# A minibinder on the strand edge of a Paenibacillus DUF2642 protein

The starting design, a 90-residue minibinder, lay against a DUF2642 domain-containing protein from Paenibacillus, holding it with one strand and one helix. The structures and outcomes described here reflect how a predictive model saw the interface, and none was measured in a laboratory.

Target sequence: MYQSRINRLSAEISRLTDFTNQIRNDVNILQAQVSALATAPGIRDVLLARLNTSIVVETDAGAISGTLIEVGTDYVAILEPTGAIVLVPLTDINTFV

Starting binder: GPFSEKDKPENGHNIMRFDPKEGRIDAYLNLPKEDIESGKLTPEQKRLIAAQLKYAEKAPENAEVTFKIGDKIITLLKKGKEAYKKLLAQ

Computed backbone of the complex, before any changes:
Amino acid sequence: MYQSRINRLSAEISRLTDFTNQIRNDVNILQAQVSALATAPGIRDVLLARLNTSIVVETDAGAISGTLIEVGTDYVAILEPTGAIVLVPLTDINTFV
Amino acid sequence: GPFSEKDKPENGHNIMRFDPKEGRIDAYLNLPKEDIESGKLTPEQKRLIAAQLKYAEKAPENAEVTFKIGDKIITLLKKGKEAYKKLLAQ
Repeated sequence: MYQSRINRLSAEISRLTDFTNQIRNDVNILQAQVSALATAPGIRDVLLARLNTSIVVETDAGAISGTLIEVGTDYVAILEPTGAIVLVPLTDINTFV
Repeated sequence: GPFSEKDKPENGHNIMRFDPKEGRIDAYLNLPKEDIESGKLTPEQKRLIAAQLKYAEKAPENAEVTFKIGDKIITLLKKGKEAYKKLLAQ
């Protein structure tokens, strides 16, 4: 039962990959043009200054509160007081405090 | 609020929550269904999945990994890391 679900998931993932790259290249070019118009420091640079401090990150999925333990290229990792680790893509961050 | 089954959004967020005490990983690949059906991930999506795998590798070998792909939730026992690696190999 689990093996057949894994096989089906793998096939679905493989089929979905091929088409996305063609369209994403066009979107990436347009996004880069829009991003070049920004004059303020990037959100990543501001977050790096907050490394290892308490942070509350607001997303459309809700607020995530904890210690900022990693700032990656495209994401942050937040250690919640419960010990859980939440990875949030930078594009999902609406605001933070 | 903190992530729970009730707090999971439907639209397009690639958030992961790893709880080592519960031995559980909730990995949300909330991609548009068209992106999923096309069979390839963007470089940005691959970077996020690689980051998720980095933290998932810290989980116990028997940890459950739950994926949300489109509107489906798929829970994997013991094989969740293989699913991440398959996604990245494309």

The binder's first strand paired with a target strand through backbone hydrogen bonds, Met16 to the target's Leu87 and Phe18 to its Ile85. Between them, Arg17 formed a salt bridge with the target's Glu80 and rested on its Ala84 and Val86. Binder Asp19 also touched that alanine, while His13, in the preceding loop, met the target's Asp60 and Asp92.

The binder's second helix lay across the neighbouring surface. Its Arg47 and Lys54 formed salt bridges with the target's Asp74 and Glu70, respectively, and its Leu48, Ala51 and Tyr55 supplied packing.

## The contact face of the second helix

The first design put alanine in place of the binder's Glu44, and predicted affinity stayed about level. Both side chains only grazed the target's Asp74, so removing a negative charge near that carboxylate apparently mattered little by itself. The starting design remained the best design so far.

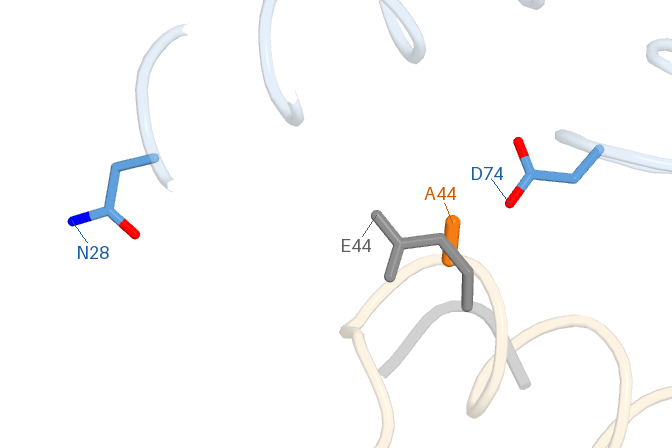
Alanine in place of binder Glu44 near the target's Asn28 and Asp74, with the old side chain gray, the new one orange and target residues blue. Only one of the repeated predictions is pictured each time, with dashes for its possible hydrogen bonds; some don't hold up in repeat predictions, and the text doesn't count them.

Proline in place of the binder's Leu48 also left the modelled interaction much as it was, and was not kept. Leucine had rested against the target's Asp74 and Pro89, whereas proline made no lasting contact. The pose shifted, and binder His13 lost the target's Asp60. Proline usually disturbs a helix, and the contacts do not explain why these losses cost so little.

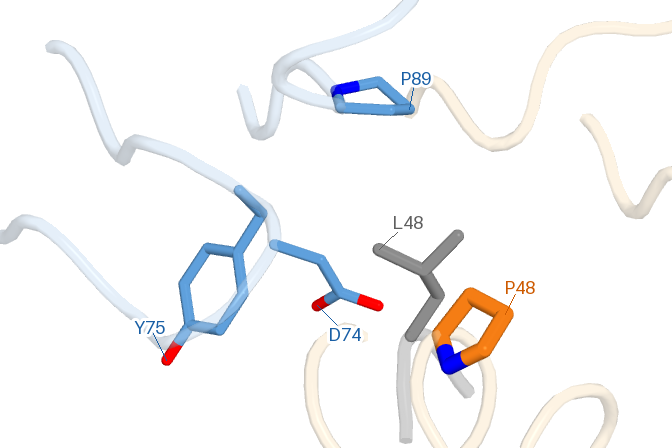
Proline in place of binder Leu48, with the target's Asp74, Tyr75 and Pro89.

With lysine in place of the binder's Tyr55, predicted affinity fell. Tyrosine had hydrogen-bonded to the target's Glu70 and packed against that residue, Ala77, Ile85 and Leu87. The lysine design could not be placed reliably. Although lysine might pair with a glutamate, it probably made a poor substitute for a ring covering nonpolar side chains.

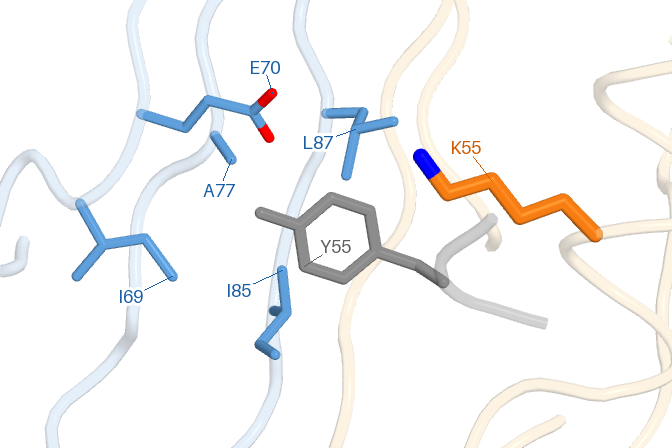
Lysine in place of binder Tyr55, laid onto the earlier pose, with the target's Glu70, Ala77, Ile85 and Leu87.

## Loops and flanking positions

Glutamate in place of the binder's Lys40 made no appreciable difference to predicted affinity. This loop lysine had no stable contact to lose. The new design's placement was uncertain, however, so it offered only weak evidence that the charge reversal was harmless, and it was set aside.

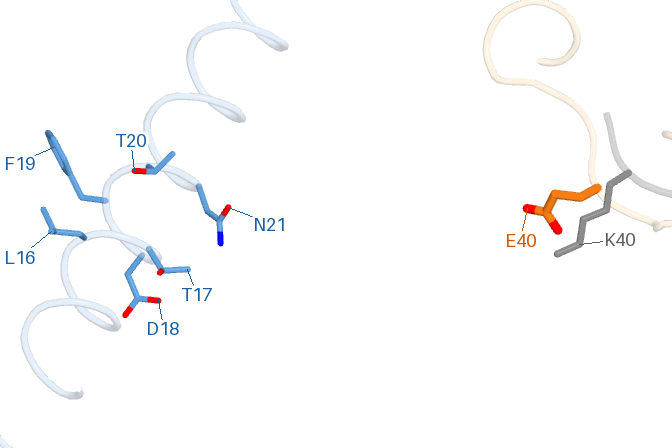
Glutamate in place of binder Lys40, with the target's Leu16 through Asn21.

The next design combined leucine in place of the binder's Lys21, tryptophan in place of Glu37 and phenylalanine in place of Leu77, and the modelled interaction weakened. Lys21 had brushed the target's Thr82, while the other two had no consistent contact. No dependable pose emerged. Exchanging charged residues for greasy ones may have unsettled the binder, but no single replacement could be blamed.

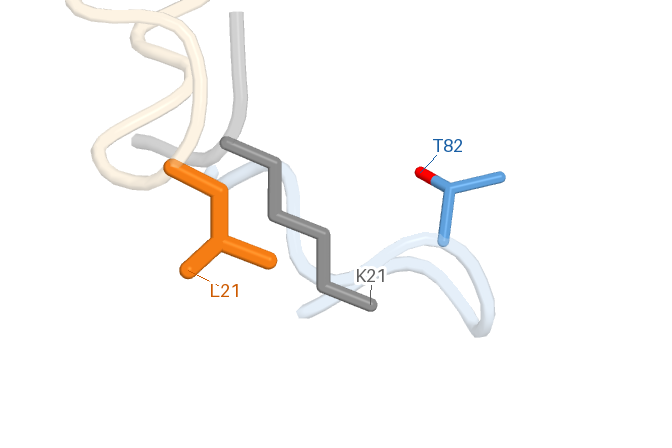
Leucine in place of binder Lys21, with the target's Thr82.

Predicted affinity was essentially unchanged by threonine in place of the binder's Lys40. The pose moved, but neither residue engaged the target steadily. Together with the glutamate result, this suggested that the position contributed little to recognition. Lysine stayed.

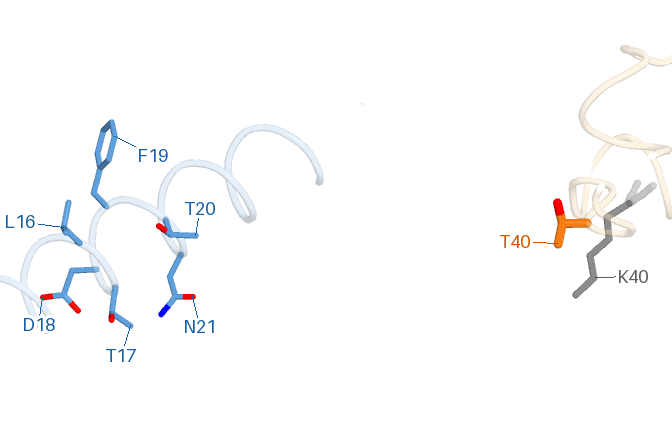
Threonine in place of binder Lys40, with the target's Leu16 through Asn21.

Lysine in place of the binder's Pro32, alanine in place of Glu44 and glutamate in place of Ile73 together raised predicted affinity. The pose shifted, yet positions 32 and 73 had no regular target contact before or after, and position 44 still only skimmed the target's Asp74. Since the alanine had been neutral alone, the gain presumably needed at least one of the other replacements, though the contacts did not reveal how. All three were carried forward in what became the best design so far.

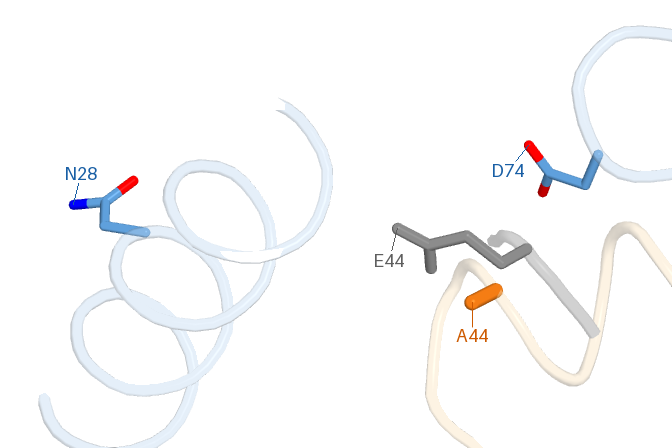
Alanine in place of binder Glu44, with the target's Asn28 and Asp74.

## Polar contacts of the strand and helix

When methionine stood in place of the binder's Arg17 and asparagine in place of Asp19, predicted affinity fell sharply. Arginine had bridged to the target's Glu80 and lain over its Ala84 and Val86, and aspartate had also touched Ala84. The model could no longer settle on a pose. Altering two side chains along the paired strand may have disrupted its fit, but their separate effects were unknown.

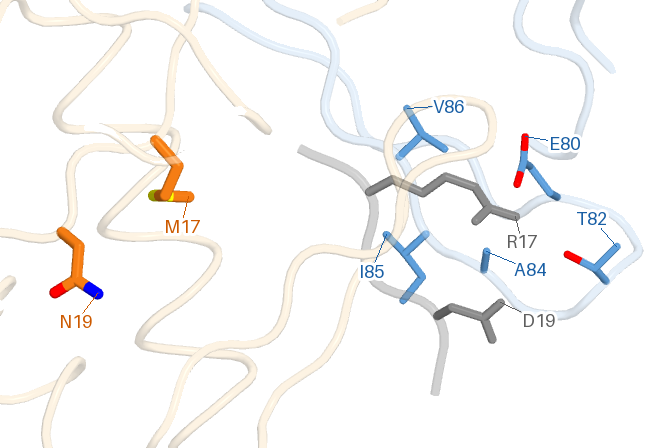
Methionine and asparagine in place of binder Arg17 and Asp19, laid onto the earlier pose, with the target's Glu80, Ala84 and Val86.

Glutamate in place of the binder's Lys54 made the modelled interaction much weaker. Lysine had formed a salt bridge with the target's Glu70 and a hydrogen bond with its Tyr75, and without it the pose became unreliable. The likely cause was that a complementary pair of charges had become two carboxylates facing each other.

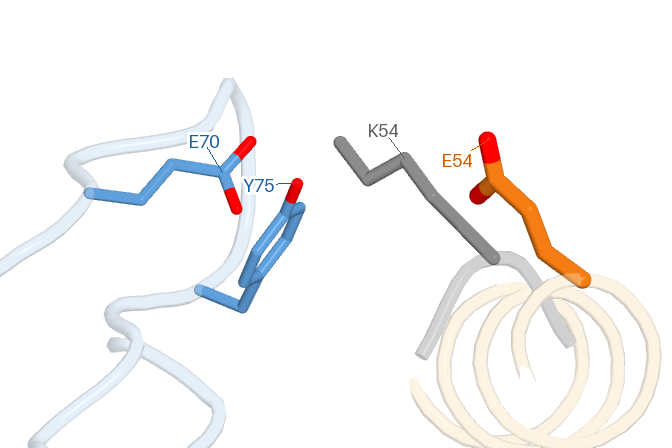
Glutamate in place of binder Lys54, laid onto the earlier pose, with the target's Glu70 and Tyr75.

Lysine in place of the binder's Tyr55, now tried on the best design so far, lowered predicted affinity steeply. Again no trustworthy pose replaced the one in which tyrosine bonded to the target's Glu70 and covered the nonpolar patch around its Ile85 and Leu87. A loss in both backgrounds supported the inference that this site suited an aromatic ring with a polar tip.

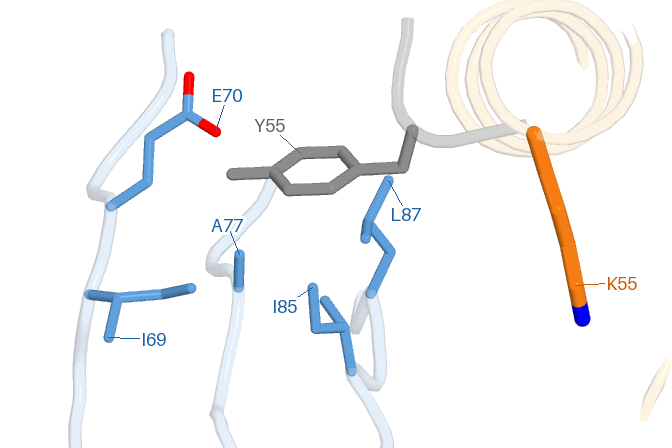
Lysine in place of binder Tyr55, laid onto the earlier pose, with the target's Glu70, Ala77, Ile85 and Leu87.

## The third helix

With glutamate in place of the binder's Lys79, predicted affinity rose greatly. Neither residue held any steady contact with the target. Elsewhere, binder Arg47 gained packing against the target's Thr73, and binder Tyr55 lost it against the target's Ala77. These small adjustments did not account for so large a gain, which may have come indirectly through the binder's own fold or charge distribution. This became the best design so far.

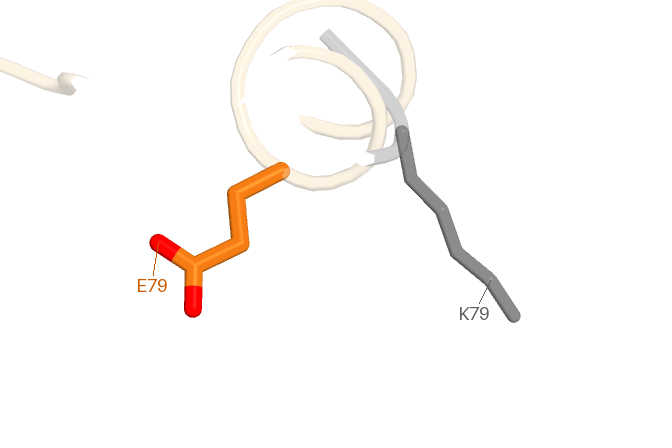
Glutamate in place of binder Lys79, with the old binder laid onto the new pose and no target residue close enough to be drawn.

## The paired strand and the margins of the site

Tyrosine in place of the binder's Arg17 left predicted affinity about where it was, and arginine was retained. The salt bridge to the target's Glu80 disappeared, but the ring preserved the packing on its Ala84 and Val86. Covering that surface therefore seemed to matter more than the charge, and the lost bridge alone was unlikely to explain the earlier result with methionine and asparagine.

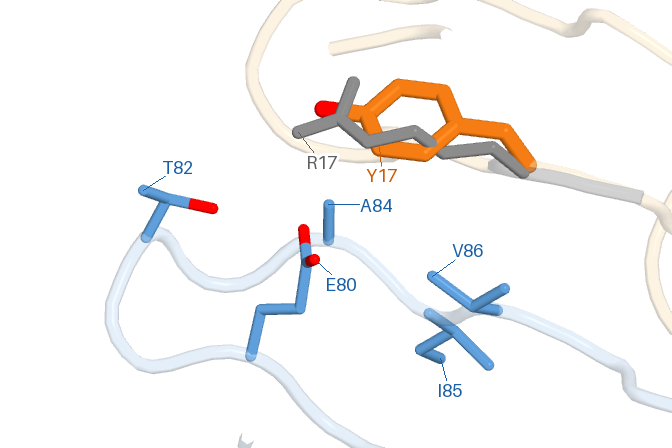
Tyrosine in place of binder Arg17, with the target's Glu80, Ala84 and Val86.

The modelled interaction got weaker with tyrosine in place of the binder's Pro2 and valine in place of Ile15. In the best design so far, proline had nestled against the target's Ala61, Gly62 and Ile64, of which tyrosine kept only Ile64. Isoleucine had rested on the target's Thr59, whereas the shorter valine just grazed its Val86, Leu87, Pro89 and Asp92. Binder His13 gained a hydrogen bond to the target's Asp92, but looser packing at either replaced position may have outweighed it.

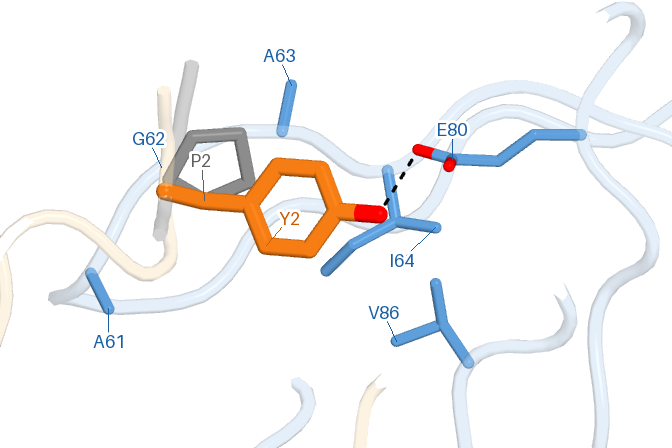
Tyrosine in place of binder Pro2, with the target's Ala61, Gly62 and Ile64.

Leucine in place of the binder's Phe18, together with alanine in place of Val65, strengthened the modelled interaction. Position 18 kept its backbone hydrogen bond to the target's Ile85, a bond that needs no particular side chain. Position 65 stayed out of regular contact, and binder His13 lost its packing on the target's Asp60. The contacts did not explain the gain, though the two smaller side chains may have fitted better within the binder. Both were kept in the new best design so far.

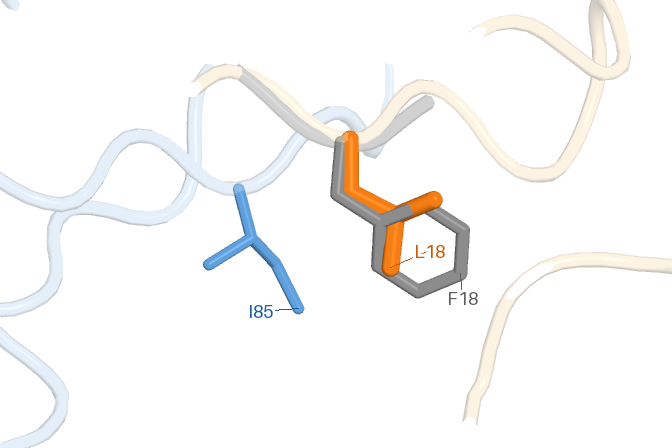
Leucine in place of binder Phe18, with the target's Ile85.

Histidine in place of the binder's Phe3, isoleucine in place of Asn11 and glutamine in place of Arg17 brought a large fall in predicted affinity. Glutamine kept contact with the target's Val86 but lost both its Glu80 and its Ala84. Histidine lacked phenylalanine's faint touch on that valine, and position 11 made no persistent contact either way. Binder Pro2 and Ile15 also came away from the target's Ala61 and Thr59, although binder Tyr55 gained packing on the target's Glu70. This end of the interface appeared to have loosened, with no one replacement shown to be responsible.

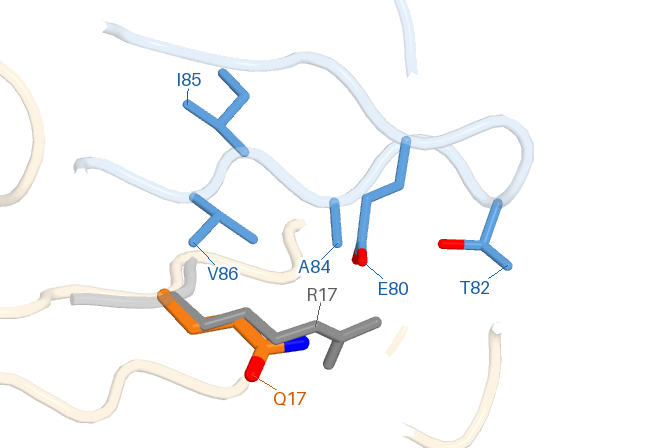
Glutamine in place of binder Arg17, with the target's Glu80, Ala84 and Val86.

Isoleucine in place of the binder's Ala44 lowered predicted affinity and was not adopted. The larger side chain pressed against the target's Asp74, which alanine had scarcely reached, while binder Pro2 lost the target's Ala61. A branched hydrocarbon was probably a poor neighbour for a carboxylate that already had a salt-bridge partner in binder Arg47.

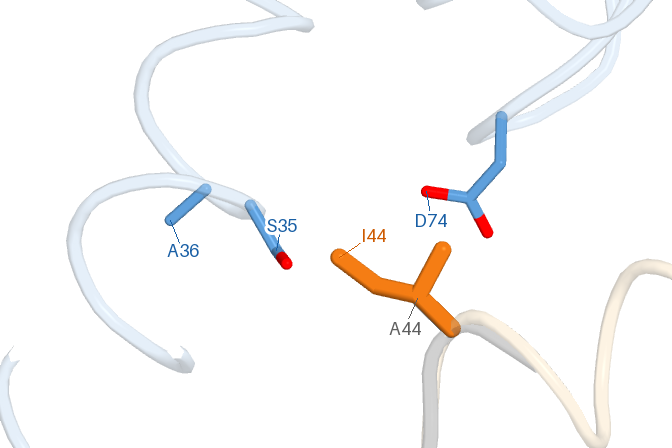
Isoleucine in place of binder Ala44, with the old binder laid onto the new pose and the target's Ser35, Ala36 and Asp74.

## The whole interface

The best design overall carried Leu18, Lys32, Ala44, Ala65, Glu73 and Glu79. Its predicted affinity was far above that of the starting design, and its interface was modelled with confidence.

Final binder: GPFSEKDKPENGHNIMRLDPKEGRIDAYLNLKKEDIESGKLTPAQKRLIAAQLKYAEKAPENAEATFKIGDKEITLLKEGKEAYKKLLAQ

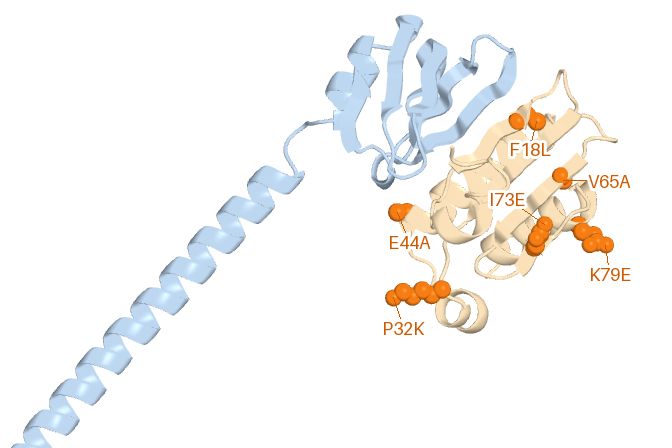
The final complex, with the target pale blue, the binder pale orange and side chains that differ from the start as orange spheres.

The predictions favored a binder strand whose positions 16 and 18 paired with the backbone of the target's Leu87 and Ile85. Binder position 17 suited a large side chain, arginine or tyrosine, covering the target's Ala84 and Val86. Nearby, they tentatively favored keeping binder Pro2 and Ile15 against the target's Ala61 and Thr59.

On the helix, they favored a positive charge at binder position 54, facing the target's Glu70, and tyrosine at 55, bonding to that glutamate while covering the target's Ile85 and Leu87. Binder Arg47 remained paired with the target's Asp74, though it was never varied. The replacements to avoid were an acid at 54, lysine at 55 and a bulky, branched hydrocarbon at 44. Every predicted gain came in a design that changed positions without steady target contact, most clearly glutamate at 79, so the predictions favored preserving the central contacts while adjusting the scaffold behind them.